The antibody Fv studied here covers a short loop and the neighbouring helices on SecD, a bacterial preprotein translocase subunit. All structures and outcomes below are computed predictions, and none comes from an experiment.

Target sequence: MKACDILPDGVERGDFKGVEVRKGTVGAFLANARVCLDPQAPAQAVAVARQDIQEALPALNALGLFEVLQVRDPALRAWMRDSGATGC

Starting design: VH: EVQLVQSGAEVKKPGASVKVSCKASGYTFTDSAMHWVRQAPGQGLEWIGGIRVIFGYTKYRRKFQGRVTMTADTSTSTVYMELSSLRSEDTAVYYCTRLGDEGFFTFFDYWGQGTLVTVSS VL: DVQVTQSPSSLSASVGDRVTITCRSSQSIVSQYGYSDLSWYLHKPGKAPQLLIYGVSNRASGVPDRFSGSGSGTDFTLTISSLQPEDFATYYCLQTAKSQFTFGQGTKVEIK

Predicted starting complex, target first:
């Protein structure tokens, strides 16, 4: 299965278990998680990244990302669970 | 008032390890990252690496990768830096310093008093 | 990695002099957040370094207004408008825009 079979070219959003999911949601999560962990990031950047992760949780849950993968960092994982991540 | 208080001077032989502590007070420890900077005699300042203390995640200067380990104990608000396989050129004053920020700018706003590590045969 | 070179390596000056120190990076130090992330520090023997300027031109709290920073791209300047006795020290720039933080080699300001 290729990416275009899931979201065709020109389609920015798809439905997953009744949740609208934007193209790039997993990529954005990875970028934001890296900011949260980064000892070189300013506190404001960490705060924005945390907020963006929280806003993406319904989409990440609908994709089932954490049914297959686990966040490696225990403290980040615990924070995400408290914020509503399922299976994390 | 922010304070960073480091452990005392160390004298080590080549091949040994040293572990320097840095106890923080006067701010919320888990809100900031902690970094380490050293100065060898007659030399400039050199960045070693840093730790996001809430998560324990680290980044190191490339030349120290494999020899340096930074850890944090949030229950005591203390960061540790361990440098292994010591050489005479590791003789330096080691500073812990807080990564401060204003908006999206970063800088080292508070510094420990420094810890002299001497490596000699 | 970004190389950061200060100029001059040392200088002699008198109280009241205007002093200018430059810092040149081997590449742009605009961070991933879109800001030039360069800071300046004062360091005296036996004491911890002290922050003077952050984000190229912003004076840190408690720093006298005789200290100013400027620059863009790869060229940055620290200026001391009227040197005071307490300003004889070594000055360092630091880039924190890229993943390998790099200090300049330092500029020693000595009394003439």
């Amino acid at each position: 299965m290729k990416a275009c079979d899931i979201l065709p070219d020109g389609v920015e959003r798809g439905d997953f278990k009744g949740v609208e999911v934007r193209k790039g949601t997993v990529g954005a999560f990875l970028a934001n998680a890296r900011v949260c962990l980064d000892p070189q990031a300013p506190a404001q950047a960490v705060a924005v990244a945390r907020q963006d992760i929280q806003e993406a949780l319904p989409a990440l849950n609908a994709l089932g990302l954490f049914e297959v993968l686990q966040v490696r960092d225990p403290a980040l994982r615990a924070w995400m669970r408290d914020s509503g991540a399922t299976g994390c | 008032e922010v304070q960073l208080v480091q452990s005392g001077a160390e004298v080590k032989k080549p091949g040994a390890s040293v572990k320097v502590s840095c106890k923080a007070s006067g701010y919320t420890f888990t809100d900031s990252a902690m970094h380490w900077v050293r100065q060898a005699p007659g030399q400039g300042l050199e960045w070693i690496g840093g730790i996001r203390v809430i998560f324990g995640y680290t980044k190191y200067r490339r030349k120290f990768q494999g020899r340096v380990t930074m850890t944090a104990d949030t229950s005591t608000s203390t960061v540790y830096m361990e440098l292994s396989s010591l050489r005479s050129e590791d003789t330096a004053v080691y500073y812990c310093t807080r990564l401060g920020d204003e908006g999206f700018f970063t800088f080292f706003d508070y510094w420990g008093q420094g810890t002299l590590v001497t490596v000699s045969s | 990695d970004v190389q950061v070179t200060q100029s001059p390596s040392s200088l002699s000056a008198s109280v009241g002099d205007r002093v200018t120190i430059t810092c040149r990076s081997s590449q742009s130090i605009v961070s991933q957040y879109g800001y030039s992330d360069l800071s300046w520090y004062l360091h005296k023997p036996g004491k911890a370094p002290q922050l003077l300027i952050y984000g190229v031109s912003n004076r840190a709290s408690g720093v006298p207004d005789r200290f100013s920073g400027s620059g863009s791209g790869t060229d940055f300047t620290l200026t001391i408008s009227s040197l005071q006795p307490e300003d004889f020290a070594t000055y360092y720039c630091l880039q924190t825009a890229k993943s390998q933080f790099t200090f300049g080699q330092g500029t020693k300001v000595e009394i003439k």

The loop runs from D38 to P42. Binder residues carry the label VH or VL, unlabelled residues belong to the target, and numbering is sequential along each chain. Each mutant is compared with the parent sequence, meaning the best design so far, which is replaced only when a mutant ranks higher.

VH F104 rests against P42, Q44 and A45. What does VH F104W do?

Prediction: The mutant ranks higher and becomes the parent sequence. Tryptophan trades P42 for V48, and VH G103 gains a backbone hydrogen bond with Q44, while VH D101 lets go of P42 and A43. The larger ring may help by reaching further along the helix.

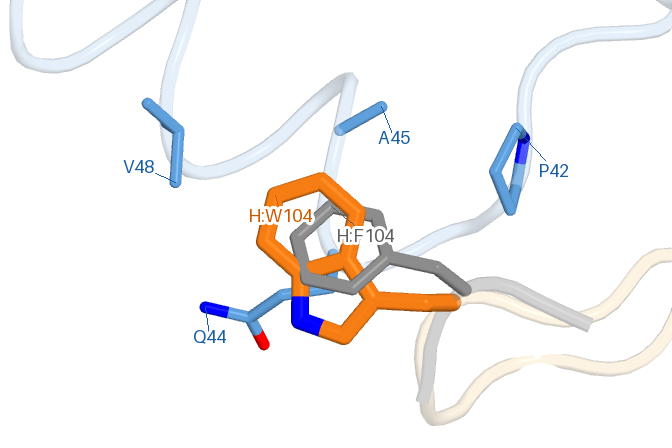
VH F104W near P42, Q44, A45 and V48, with the old side chain gray, the new one orange and target residues blue. The close-ups each come from a single predicted structure, whose polar contacts are dashed; the text follows the consensus of the predictions, so the two can differ.

VH R52 touches L37 to P39 and hydrogen-bonds to the D38 and A41 backbone, while VH T106 grazes Q40 and P42. How does VH R52P/T106A fare?

Prediction: It ranks far lower, with no reliable binding pose. Proline cannot supply arginine's hydrogen bonds, a plausible cause, although neither change is tested alone.

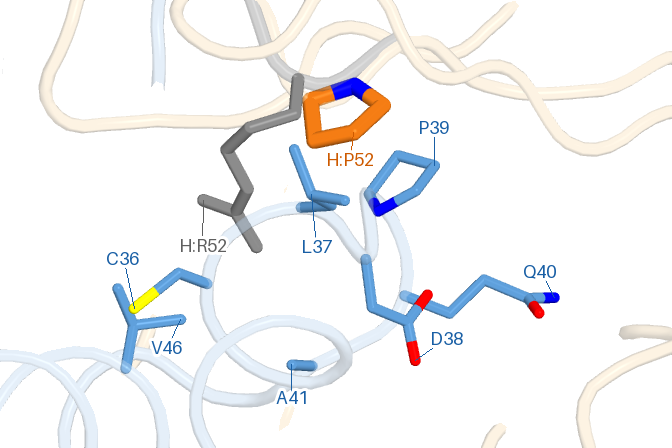
VH R52P, overlaid on the parent pose, near D38, P39 and A41.

VH R52 holds the loop backbone, and VL F101 lies against Q40. What follows from VH R52Y with VL F101T?

Prediction: Predicted affinity falls sharply, and the binder cannot be placed with confidence. Both changes probably loosen its hold on the loop.

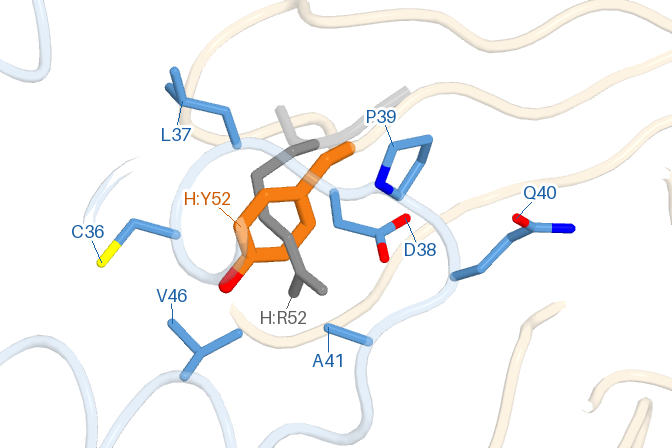
VH R52Y near D38, P39 and A41.

VH Y57 contacts L37 and P39, and VL Y33 contacts P42 and A45. Where does VH Y57R with VL Y33N rank?

Prediction: It scores far below the parent sequence, and its pose is uncertain. Charged or polar replacements may cover these nonpolar residues poorly.

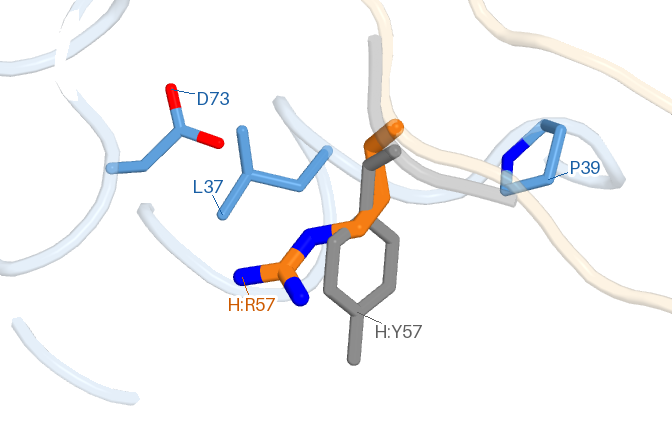
VH Y57R near L37, P39 and D73.

VH Y57 meets L37 and P39, while VH W104 meets Q44, A45 and V48. What about VH Y57S/W104Y?

Prediction: Predicted affinity rises, and both changes carry forward. Serine still touches L37 and adds a hydrogen bond to its backbone. VH Y104 trades V48 for P42, VH D101 and VH T106 settle against P42, and the VH G103 bond disappears. The new bond and closer fit around P42 may both contribute.

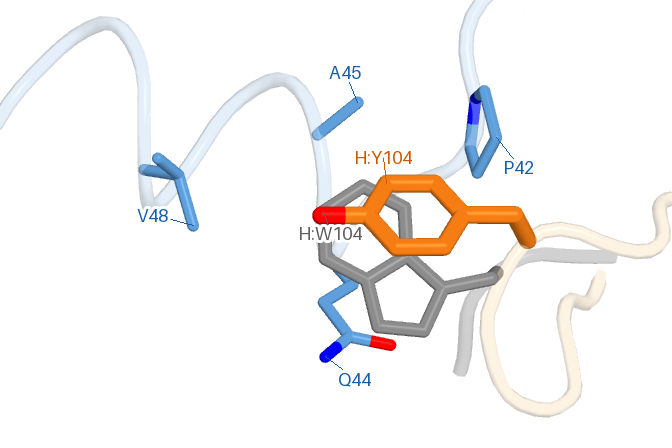
VH W104Y near P42, Q44, A45 and V48.

VH S57 bonds to the L37 backbone, and VH D101 bonds to the A43 backbone while touching P42. What is the effect of VH S57Y/D101T?

Prediction: The pair is predicted to be strongly deleterious. Both new side chains keep the same neighbours but lose the hydrogen bonds, suggesting that contact alone is a poor substitute.

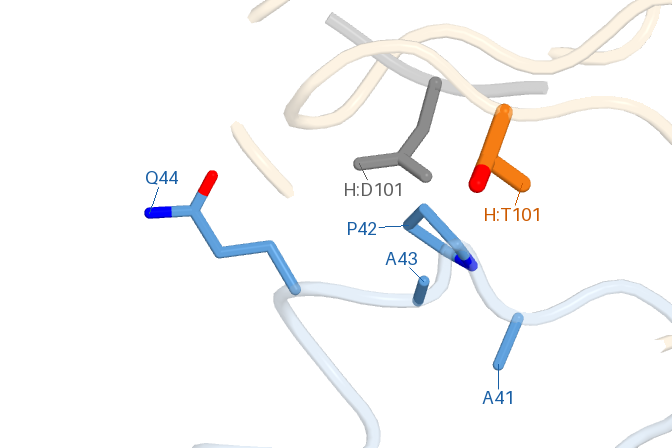
VH D101T near P42, A43 and Q44.

VH S57 bonds to L37, and the VL S99 backbone bonds to Q40. How does VH S57N with VL S99N compare?

Prediction: It ranks much lower. Both bonds vanish, as does one between the VL K98 backbone and Q40. Asparagine may be too bulky to preserve the geometry that serine allows.

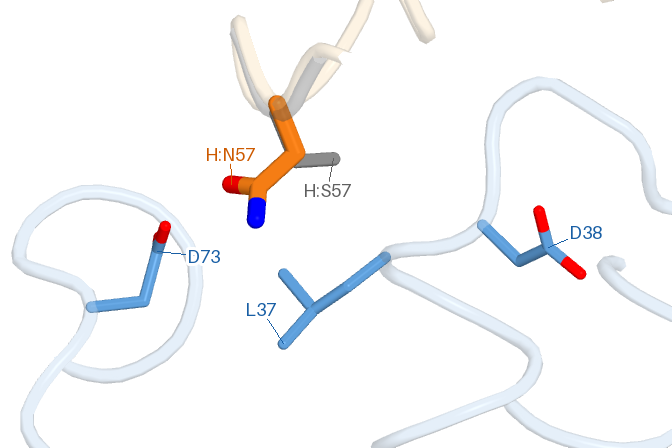
VH S57N near L37, D38 and D73.

VH S32 makes no lasting target contact, and VL Q100 only brushes Q40. What happens with VH S32Y and VL Q100P?

Prediction: The mutant scores above the parent sequence and replaces it. VH Y32 reaches A43, while VL P100 stays peripheral. VH D101 gains a bond to the Q44 backbone and VL S99 one to Q40, though the VL K98 bond is lost. Tyrosine plausibly extends the interface and proline may stiffen its loop, but their effects cannot be separated.

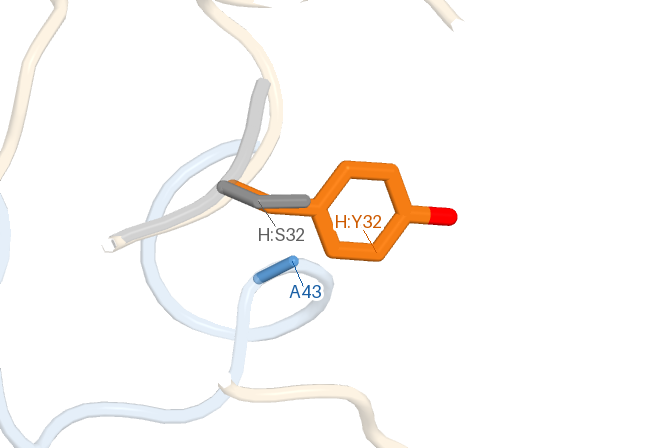
VH S32Y beside A43.

VH T106 sits against P42, and VL F101 against Q40. How does VH T106S with VL F101H fare?

Prediction: Predicted affinity falls. Histidine keeps the Q40 contact and adds a hydrogen bond, but serine only skims P42. Losing threonine's methyl group, or burying a more polar ring, may outweigh that bond.

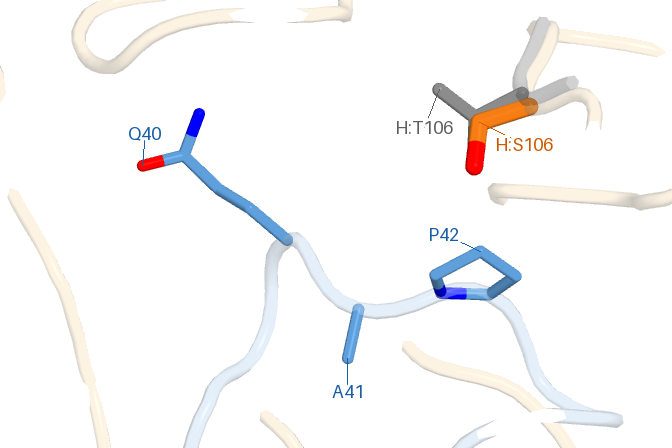
VH T106S near Q40, A41 and P42.

VH G103 lies just within reach of P42 and Q44. What does VH G103D do?

Prediction: The change is predicted to be neutral and is not kept. Aspartate hardly meets Q44 and probably faces solvent. Nearby gains, from VH D101 to A43 and VH Y104 to P42, bring no clear advantage.

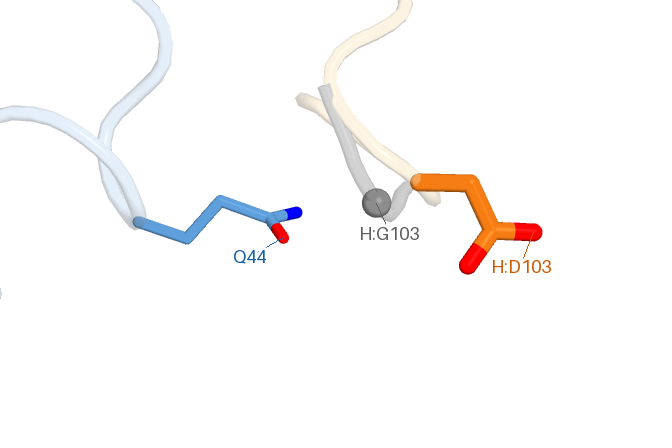
VH G103D beside Q44.

VH F55 nestles among C36, L37, R50, A75, L76 and W79. VH D101 touches P42 and A43 and bonds to the Q44 backbone. Where does VH F55L/D101E rank?

Prediction: It ranks far lower. Leucine retains only C36 and A75, glutamate bonds to the A43 backbone instead, and VH Y32 loses A43. An underfilled pocket and an overlong acidic side chain may both be responsible.

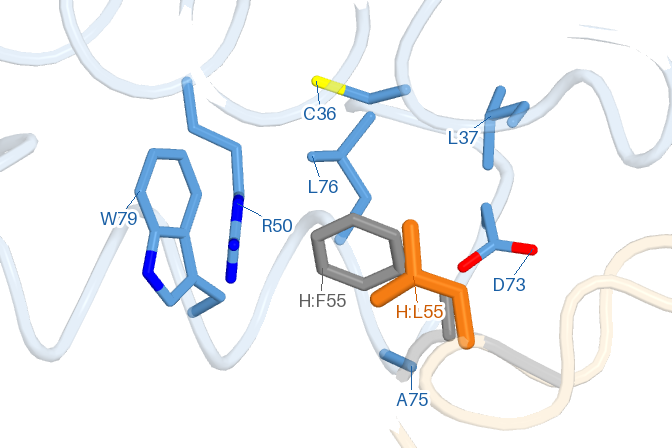
VH F55L near C36, L37, A75, L76 and W79.

VH R52 bonds to the loop backbone and touches P39 and V46, while VH F55 fills the pocket between helices. What follows from VH R52W/F55L?

Prediction: The mutant scores below the parent sequence. Tryptophan covers P39, A43 and V46 without arginine's bonds, and leucine again reaches only C36 and A75. Both losses probably matter, though the broad ring may partly compensate.

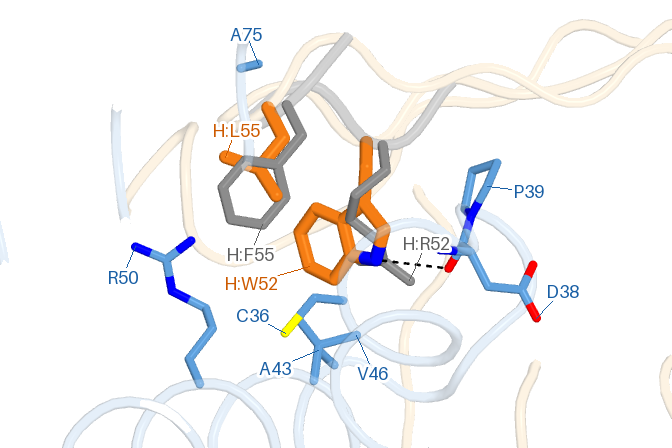
VH R52W/F55L near C36, P39, A43, V46 and A75.

VH Y104 now leans on Q44. What is the effect of VH Y104L?

Prediction: Predicted affinity is about the same, so tyrosine stays. Leucine contacts P42 instead, suggesting that this position accepts different bulky side chains.

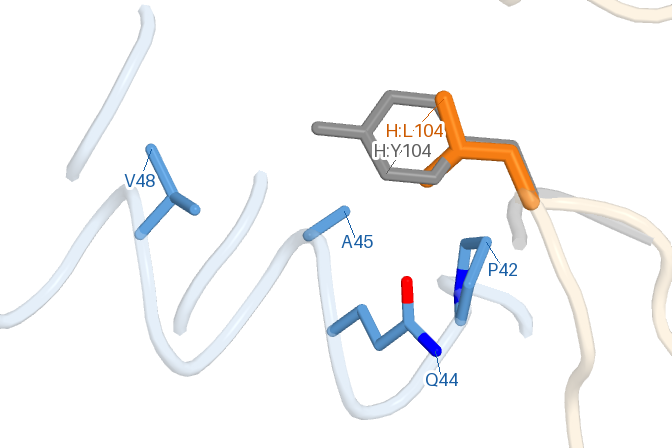
VH Y104L near P42, Q44 and A45.

VH A33 abuts P39, and VH F55 occupies the pocket by L37 and W79. What about VH A33M/F55N?

Prediction: It scores far below the parent sequence, and no dependable pose emerges. Methionine may crowd P39, and asparagine is probably too small and polar for the largely hydrophobic pocket.

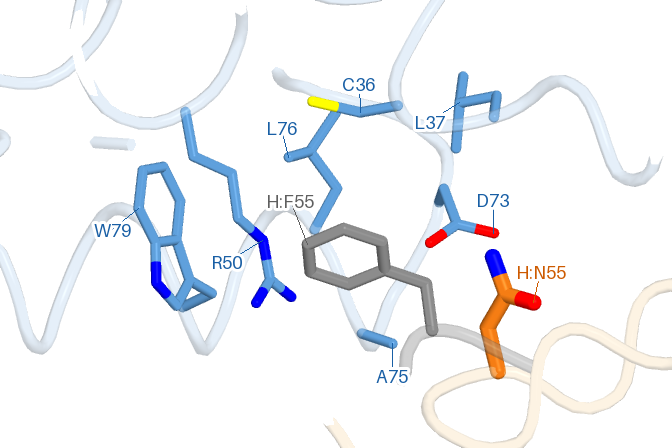
VH F55N near C36, L37, L76 and W79.

VH H35 bonds to the P39 backbone and touches Q40, while VH G50 grazes P39. How does VH H35I/G50I compare?

Prediction: Predicted affinity falls steeply. VH I50 meets P39 and Q40, but VH I35 has no stable contact. VH A33 loses P39, VH W47 loses Q40, and VH R52 loses its D38 bond. Despite new bonds elsewhere, the added bulk seems to unseat the loop.

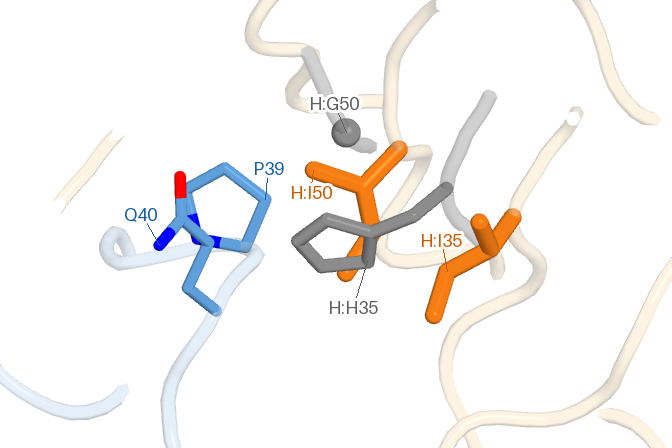
VH H35I/G50I beside P39 and Q40.

VH D101 engages P42 to Q44, and VL F101 supports Q40. What happens with VH D101W and VL F101T?

Prediction: Together they are predicted to be highly deleterious. Tryptophan touches only A43, threonine scarcely reaches Q40, and VH Y32 and VH W47 lose their contacts. The likely costs are the missing backbone bond and a less enclosed Q40.

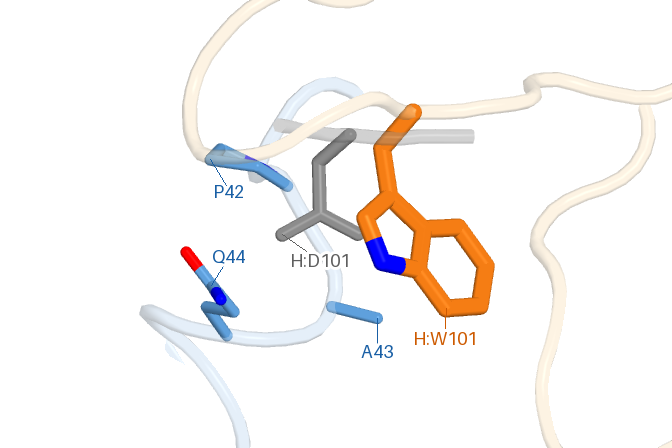
VH D101W near P42, A43 and Q44.

The best design overall carries VH S32Y/Y57S/F104Y and VL Q100P. It ranks far higher than the start, and its interface is modelled with confidence.

Final design: VH: EVQLVQSGAEVKKPGASVKVSCKASGYTFTDYAMHWVRQAPGQGLEWIGGIRVIFGSTKYRRKFQGRVTMTADTSTSTVYMELSSLRSEDTAVYYCTRLGDEGYFTFFDYWGQGTLVTVSS VL: DVQVTQSPSSLSASVGDRVTITCRSSQSIVSQYGYSDLSWYLHKPGKAPQLLIYGVSNRASGVPDRFSGSGSGTDFTLTISSLQPEDFATYYCLQTAKSPFTFGQGTKVEIK

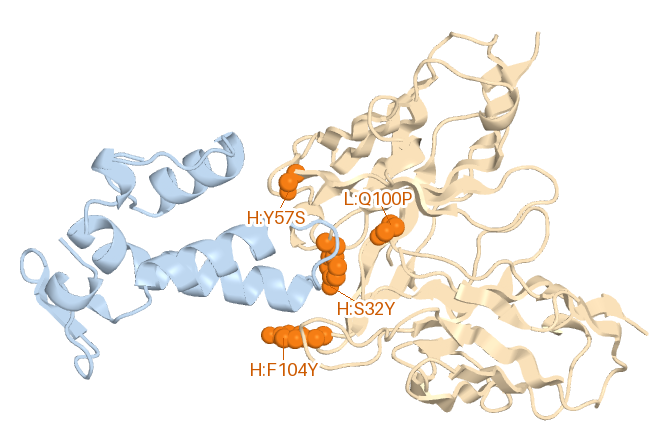
The final complex, with the target pale blue, the binder pale orange and side chains that differ from the start as orange spheres.

The predictions favor a binder that hydrogen-bonds to the target's exposed backbone: VH S57 to L37, VH R52 to D38 and A41, VH H35 to P39, and VH D101 to Q44. Aspartate probably suits that last site because a helix begins there, offering free backbone amides. VH K59 adds a salt bridge to D38, while VH W47, VH L99, VL S99 and VL F101 surround Q40.

They also favor an aromatic ring at VH 55 for the pocket between helices, VH Y32 against A43, and VH T106 and VL Y33 against P42. VH 103 tolerates aspartate, and VH 104 accepts several bulky residues.

Most changes come in pairs, so individual blame remains an inference. With that caution, the predictions argue against replacing the backbone-bonding side chains, shrinking VH F55, making VL F101 polar, or adding bulk at VH 33 and VH 50, where P39 appears to need room.